# Tuning a nanobody against a bacterial HPr domain-containing protein

The target is a bacterial HPr domain-containing protein: MKVTIRNRLGLHARAAGKLRNLAEQFQSQITVVSGHTTVNAKSVLGLMALEASQGTQLMLRAEGPDSEQALQALADLIEQRFGESE

The starting nanobody, numbered sequentially along its chain, is: QVQLQESGGGLVQPGGSLRLSCAASGFALSDYYMSWVRQAPGEGREWVSSIIEKFDFSFYAKSVKGRFTIARDNVKNTLYLLMDSLKSDDTAVYYCAKSTGKSALDYDSWGQGTQVTVSS

The predicted pose of the binder on its target:
Amino acid sequence: MKVTIRNRLGLHARAAGKLRNLAEQFQSQITVVSGHTTVNAKSVLGLMALEASQGTQLMLRAEGPDSEQALQALADLIEQRFGESE
Amino acid sequence: QVQLQESGGGLVQPGGSLRLSCAASGFALSDYYMSWVRQAPGEGREWVSSIIEKFDFSFYAKSVKGRFTIARDNVKNTLYLLMDSLKSDDTAVYYCAKSTGKSALDYDSWGQGTQVTVSS
Repeated sequence: MKVTIRNRLGLHARAAGKLRNLAEQFQSQITVVSGHTTVNAKSVLGLMALEASQGTQLMLRAEGPDSEQALQALADLIEQRFGESE
Repeated sequence: QVQLQESGGGLVQPGGSLRLSCAASGFALSDYYMSWVRQAPGEGREWVSSIIEKFDFSFYAKSVKGRFTIARDNVKNTLYLLMDSLKSDDTAVYYCAKSTGKSALDYDSWGQGTQVTVSS
């Protein structure tokens, strides 16, 4: 599933923390791909290493019993700018 | 004891709206992740929407996003599904489901369901 970073500050520490915390609610293995880099969505340090700025396209992948729910939840969080006003 | 009772289903024309209710007893909605799941005739169960109380966060299946809204009223201990722009493909029995603990979507309790029929 392709998503685009919408918030001004991109995938900084607070946004990465929110994404990791939401991802942890799911049993599926969840990965985030940027170019040739693949990271575990359940790792804040991994997410920050992507250095994903506003406008960056990412690929979300999930494998497991709740993979559809996990992908939709993470996509919705990103679409909502991680709850940031900008 | 944990009990979930769905209501508000019925027969509606395409493009119509319904509000489903799920009255919960024996537990507080605010302590658990809650979901709506539906089952059409001859099909498996299909996840529709969930709300994660700890984040006050709701999310939706692709097939219903933009048309359905999950909501809760913690005072009435009631979960809702507001359905707009209904289609024949939405015809199903709709169930309210409670998760087993801290893990989302690991359901341990279900209501008896409420029938939604969208007549084309």

All structures here are modeled, so every effect on binding is a prediction rather than a measurement.

## 1. What does tyrosine do at position 103?

S103Y, in the nanobody's CDR3 loop, is computed to be favorable. Serine only grazes target Q25 and Q27, whereas tyrosine rests against target F26 and Q27, probably because its broad ring covers surface that serine cannot reach. This candidate becomes the template, the best design so far and the basis for the next comparison.

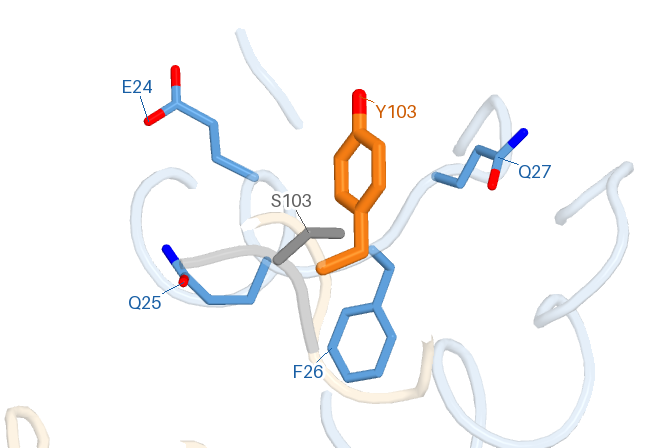
S103Y is shown with the old side chain in gray, the new one in orange, and target E24, Q25, F26 and Q27 in blue. Dashes in these pictures mark polar contacts in a single prediction; the discussion ignores those that don't recur across predictions.

## 2. Can methionine stand in for F59?

The calculation strongly disfavors F59M. In the template, this CDR2 phenylalanine sits against target F26, Q69, A73 and D76. Methionine cannot be placed reliably, so its contacts are uncertain, though a flexible chain may be a poor substitute for a flat, rigid ring. F59 stays.

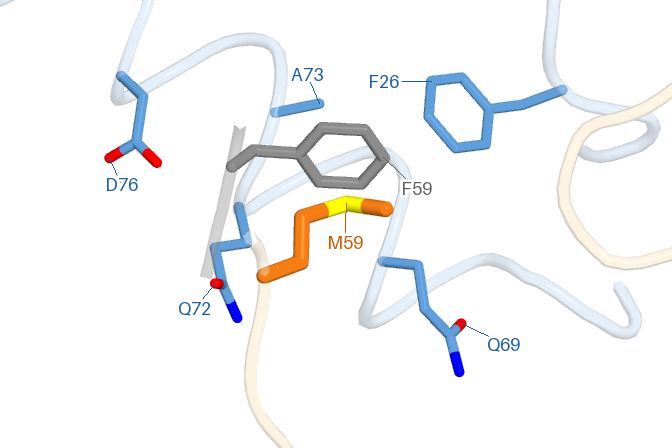
F59M is shown with target F26, Q69, A73 and D76.

## 3. What happens when K54 becomes serine?

K54S, also in CDR2, is computed to be unfavorable and is set aside. Lysine just brushes target Q25, and serine makes no lasting contact. So small a difference in contacts does little to explain the result.

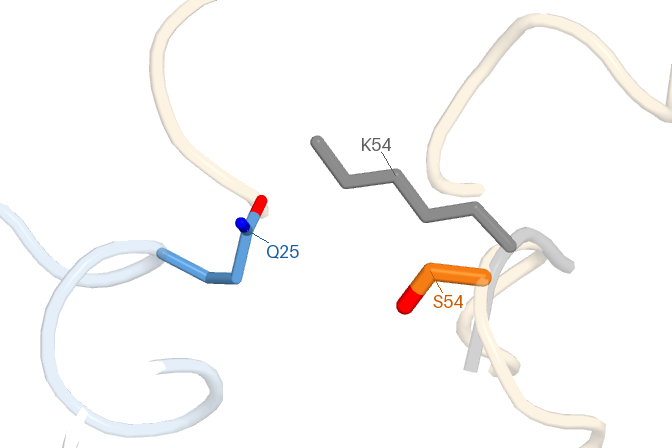
K54S appears beside target Q25.

## 4. How does glutamine fare at position 57?

F57Q is disfavored by the calculation. The CDR2 phenylalanine lies across target helix residues L22, A73, D76 and L77, while glutamine reaches only L22 and L77. A polar amide probably suits this largely hydrophobic patch less well, and the template keeps its ring.

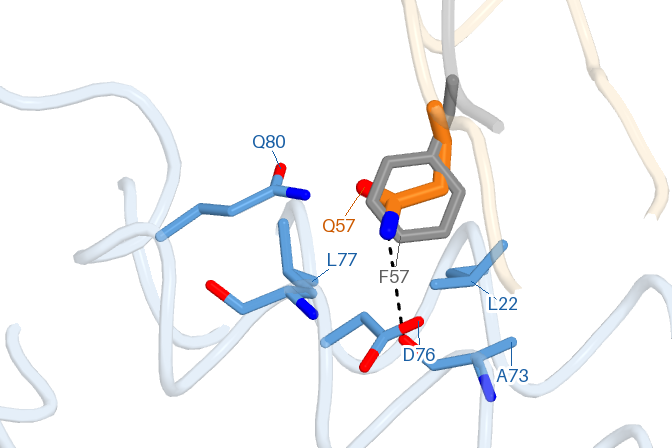
F57Q is drawn with target L22, A73, D76 and L77.

## 5. What if the charge at position 54 is reversed?

K54E is computed to be unfavorable, so lysine remains. Both side chains merely skim target Q25, leaving no clear explanation in the contacts. Since serine and glutamate each remove a positive charge, one possibility is that lysine complements the acidic residues around the target site from a distance.

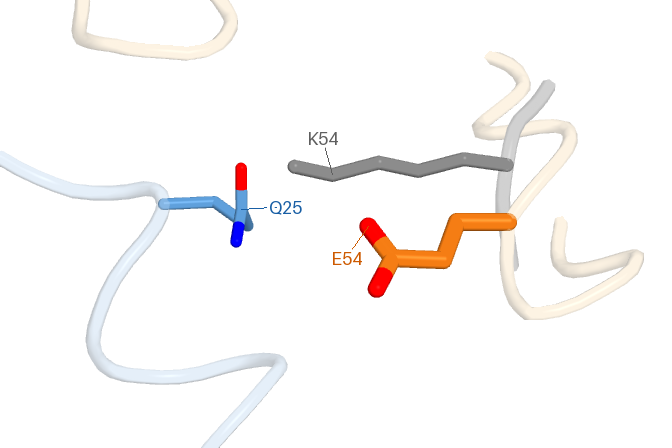
K54E is shown next to target Q25.

## 6. Can leucine take the place of F55?

The calculation favors F55L, and this candidate becomes the template. Leucine meets the same target residues as the CDR2 phenylalanine did, N21, L22 and Q25, while neighboring binder K54 gains a hydrogen bond to Q25. The smaller hydrophobic side chain may let the loop settle more comfortably.

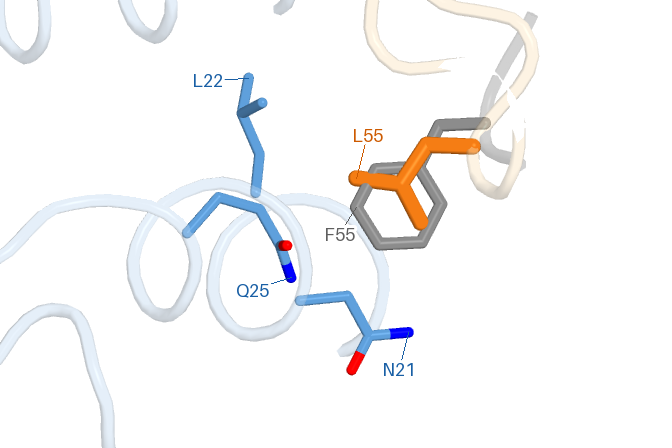
F55L appears with target N21, L22 and Q25.

## 7. How does arginine fare at position 59?

F59R is computed to be strongly unfavorable and is dropped. Arginine forms a salt bridge with target D76 and touches Q72 and A73, but gives up the ring's contacts with F26 and Q69.

The effects spread. Binder Y33 and K54 lose their hydrogen bonds to target Q25, and binder W47 leaves Q69. New contacts, from binder F57 and S58 to target Q80 and from binder A104 to Q25, apparently cannot compensate. As with methionine, the missing ring is a likely cause.

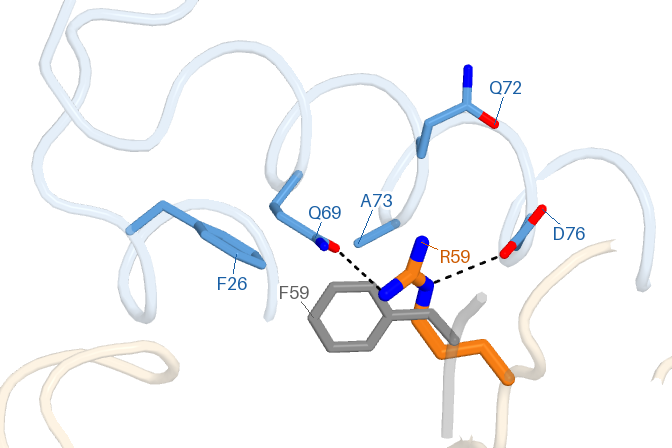
F59R is drawn with target F26, Q69, Q72, A73 and D76.

## 8. What does threonine do at position 57?

The calculation disfavors F57T, leaving the template unchanged. Threonine holds on to target L22 but loses A73, D76 and L77. Together with the glutamine result, this suggests that the patch calls for a large nonpolar side chain.

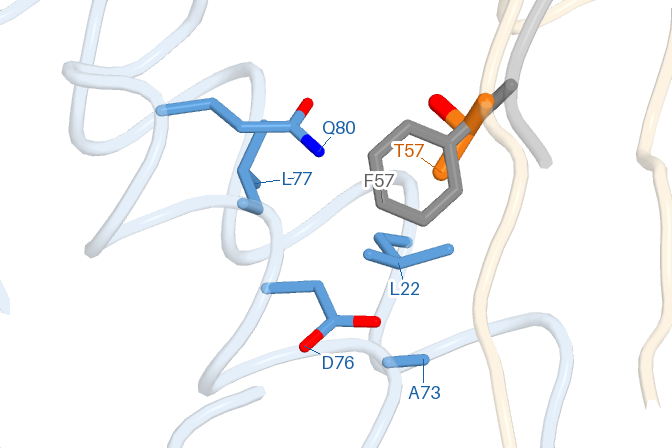
F57T is shown with target L22, A73, D76 and L77.

## 9. What happens without the side chain of L105?

L105G is computed to be roughly neutral. The CDR3 leucine leans on target D66 and Q69, whereas glycine hardly reaches D66. Elsewhere, binder A104 picks up target F26 and binder L55 loses target N21. Leucine seems to add little against its polar partners, but with no clear gain from glycine, it stays in the template.

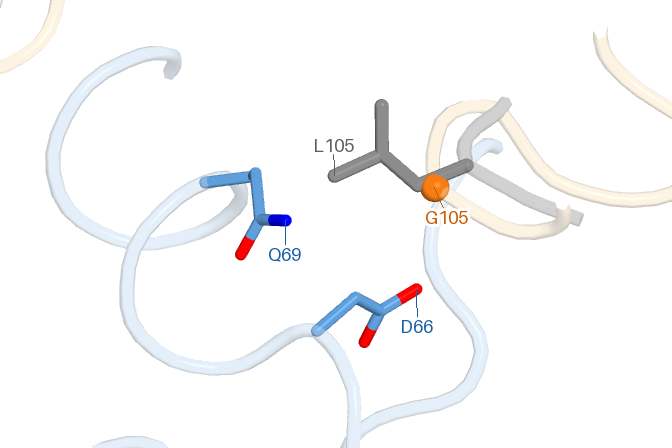
L105G appears beside target D66 and Q69.

## 10. Can position 52 take a polar side chain?

I52Q is strongly disfavored by the calculation. The CDR2 isoleucine presses against target Q25, while glutamine finds no stable partner. Binder Y33 and K54 lose their hydrogen bonds to Q25 and binder L55 loses target N21, although binder A104 and L105 gain contact with target F26. Isoleucine, which is retained, may serve as a compact hydrophobic support for the residues around Q25.

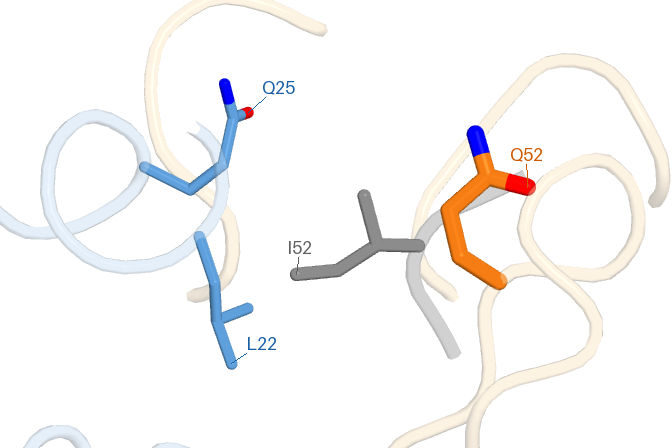
I52Q is drawn with target L22 and Q25.

## 11. What do A104R and L105S do together?

This CDR3 pair, A104R and L105S, is computed to be strongly unfavorable and is not kept. Alanine's backbone hydrogen bond to the backbone of target Q25 gives way to arginine packing against target F26 and Q69. Serine trades leucine's contacts with target D66 and Q69 for glancing ones with Q27, P65 and D66.

Binder K54 also loses its bond to Q25, and binder L55 leaves target N21. The lost backbone bond could matter, but this candidate cannot separate the two mutations.

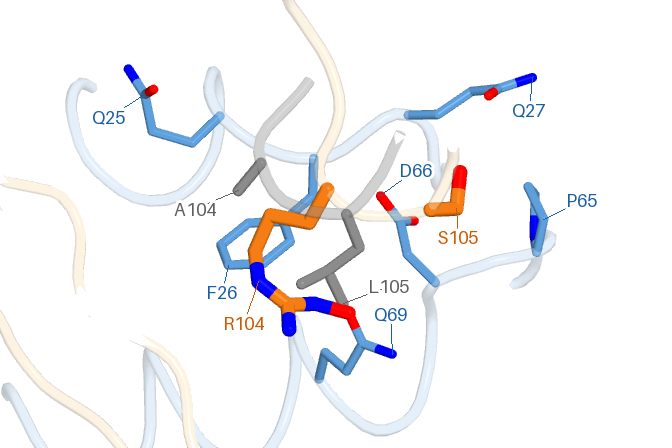
A104R and L105S are shown with target Q25, F26, Q27, P65, D66 and Q69.

## 12. How does K54Y combine with F59R?

The calculation strongly disfavors K54Y with F59R, so the template stands. Tyrosine preserves lysine's hydrogen bond to target Q25. Arginine again forms a salt bridge with target D76 while abandoning F26 and Q69, and binder Y33 loses its hydrogen bond to Q25 as binder L55 moves off that residue. F59R alone is already strongly disfavored, so it could account for the outcome, and tyrosine's own effect is unclear.

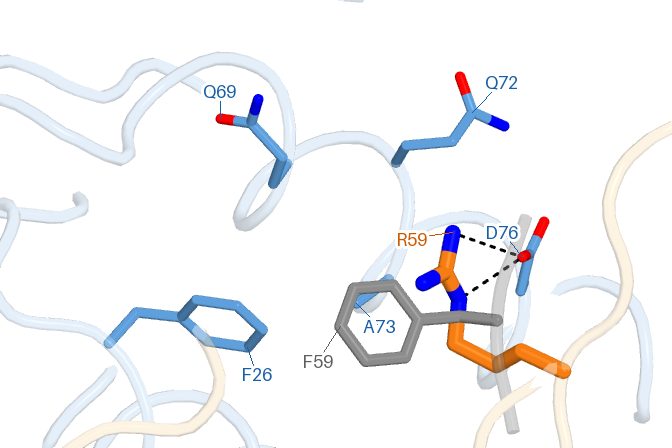
F59R appears with target F26, Q69, A73 and D76.

## 13. What does K54E do with leucine next door?

On the template carrying L55, K54E is computed to be strongly unfavorable and is again set aside. Lysine now has a hydrogen bond to target Q25 to lose, and glutamate makes no persistent contact. Binder L55 also slips off Q25. These losses may explain why the same charge reversal costs more here than in candidate 5.

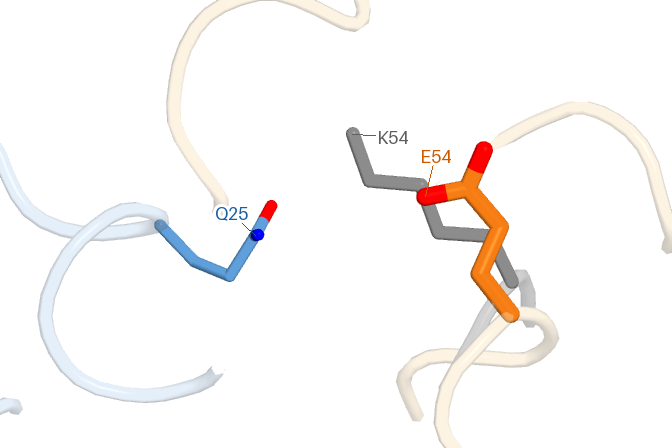
K54E is drawn beside target Q25.

## 14. What if Y33 and L105 both become serine?

Y33S with L105S is favored by the calculation, and both mutations enter the template. In CDR1, serine gives up tyrosine's packing and hydrogen bond with target Q25, and binder K54 loses its bond to Q25 too. In CDR3, serine loses leucine's contact with target Q69 but stays against D66 and adds a hydrogen bond to it.

A hydroxyl is a natural partner for aspartate, yet neither mutation is tested alone, so neither can take the credit. The bonds from Y33 and K54 appear dispensable in this setting.

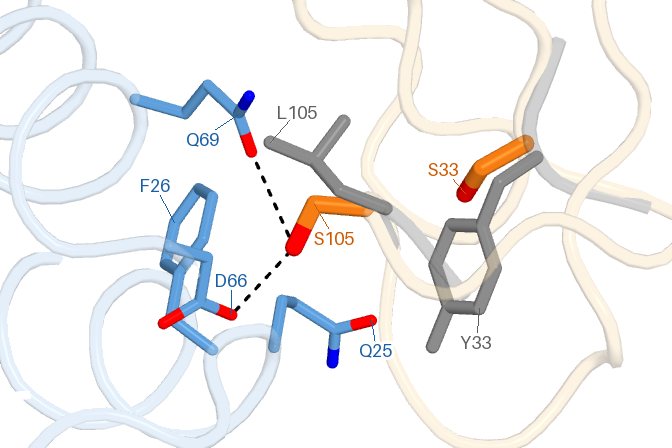
Y33S and L105S are shown with target Q25, F26, D66 and Q69.

## 15. How do F57V and Y107F fare as a pair?

Together, F57V and Y107F are computed to be unfavorable, and neither is carried forward. Valine keeps target L22 but misses A73, D76 and L77, and binder K65 stops packing against D76. In CDR3, phenylalanine loses tyrosine's faint contact with target Q69. Valine's short reach echoes threonine's and suggests that hydrophobicity alone is not enough at position 57, though Y107F may contribute.

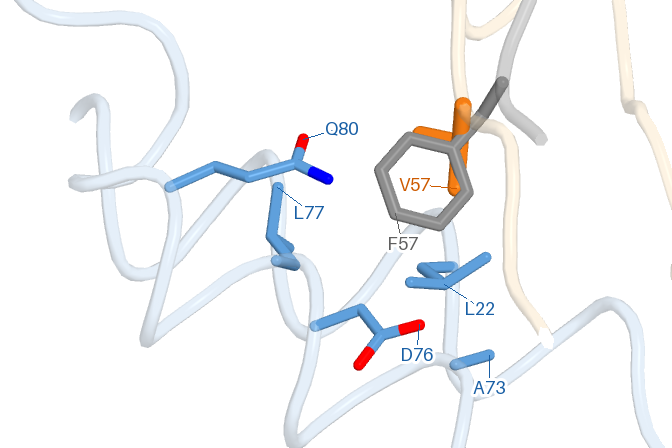
F57V appears with target L22, A73, D76 and L77.

## 16. Can methionine replace Y103?

The calculation disfavors Y103M, so tyrosine stays. Both side chains lie against target Q25, F26 and Q27, so the contacts do not explain the difference. A rigid aromatic ring may simply fit this surface more snugly than flexible methionine or small serine.

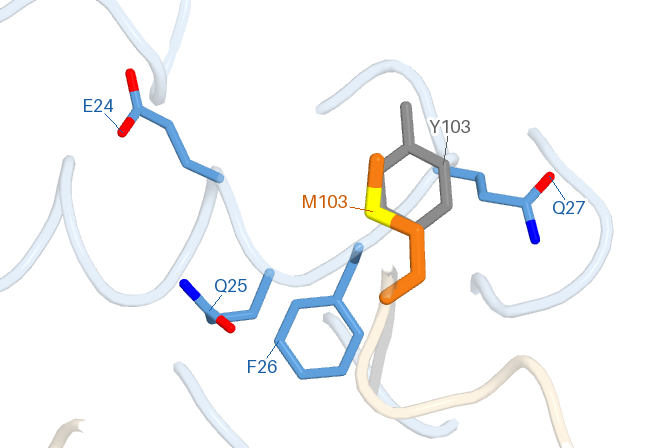
Y103M is drawn with target E24, Q25, F26 and Q27.

## 17. What if positions 55 and 57 both get smaller?

L55G with F57L is computed to be strongly unfavorable and is not adopted. Glycine loses leucine's contacts with target N21 and L22, while the new L57 keeps target L22 and L77 but not A73 or D76. Gains elsewhere, including a hydrogen bond from binder D106 to target Q27, seem insufficient. The pair probably strips too much hydrophobic surface from CDR2, though each mutation's share is unknown.

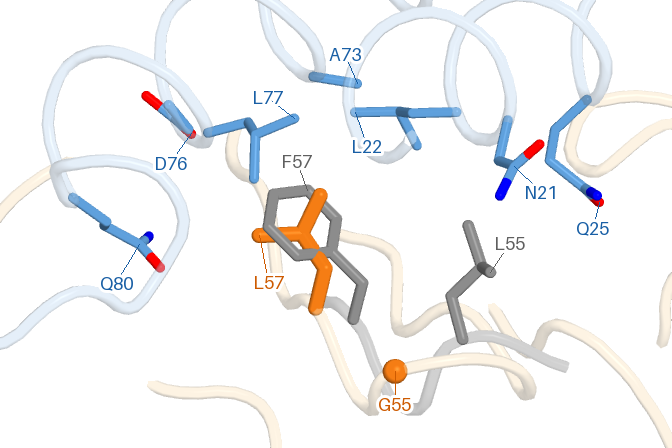
L55G and F57L are shown with target N21, L22, A73, D76 and L77.

## What does this target want from a binder?

The best design is candidate 14, which carries Y33S, F55L, S103Y and L105S. The calculation strongly favors it over the starting nanobody, and its interface is modeled with confidence.

Its sequence is: QVQLQESGGGLVQPGGSLRLSCAASGFALSDYSMSWVRQAPGEGREWVSSIIEKLDFSFYAKSVKGRFTIARDNVKNTLYLLMDSLKSDDTAVYYCAKSTGKYASDYDSWGQGTQVTVSS

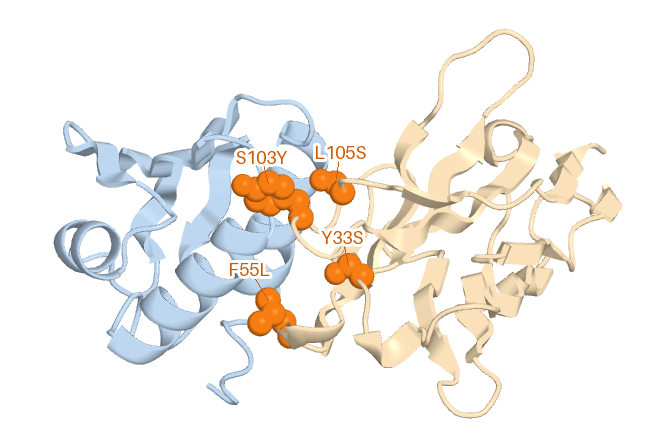
The final complex shows the target in pale blue and the binder in pale orange, with side chains that differ from the start as orange spheres.

The predictions favor a hydrophobic CDR2 laid across the target's helices. Phenylalanine is preferred at binder position 57, spanning target L22, A73, D76 and L77, and at 59, against target F26, Q69, A73 and D76. Beside them, aliphatic side chains do well: isoleucine at 52 against target Q25 and F26, and leucine at 55 against N21 and L22. Lysine is preferred at 54, possibly for its charge.

In CDR3, the favored arrangement has aromatic Y103 along target Q25 to Q27, small A104 bonded backbone to backbone with Q25, and polar S105 bonded to target D66, with that serine favored only in combination with Y33S. The framework adds contacts that no mutation tests directly: W47 against target Q69 and Q72, a backbone hydrogen bond from Y60 to target D76, and salt bridges from K65 to target D76 and E79.

The predictions argue against shrinking F57, replacing the rings at 59 or 103, putting glutamine at 52 or placing an acid at 54. Even a new salt bridge is computed to be a poor trade for the aromatic packing of F59.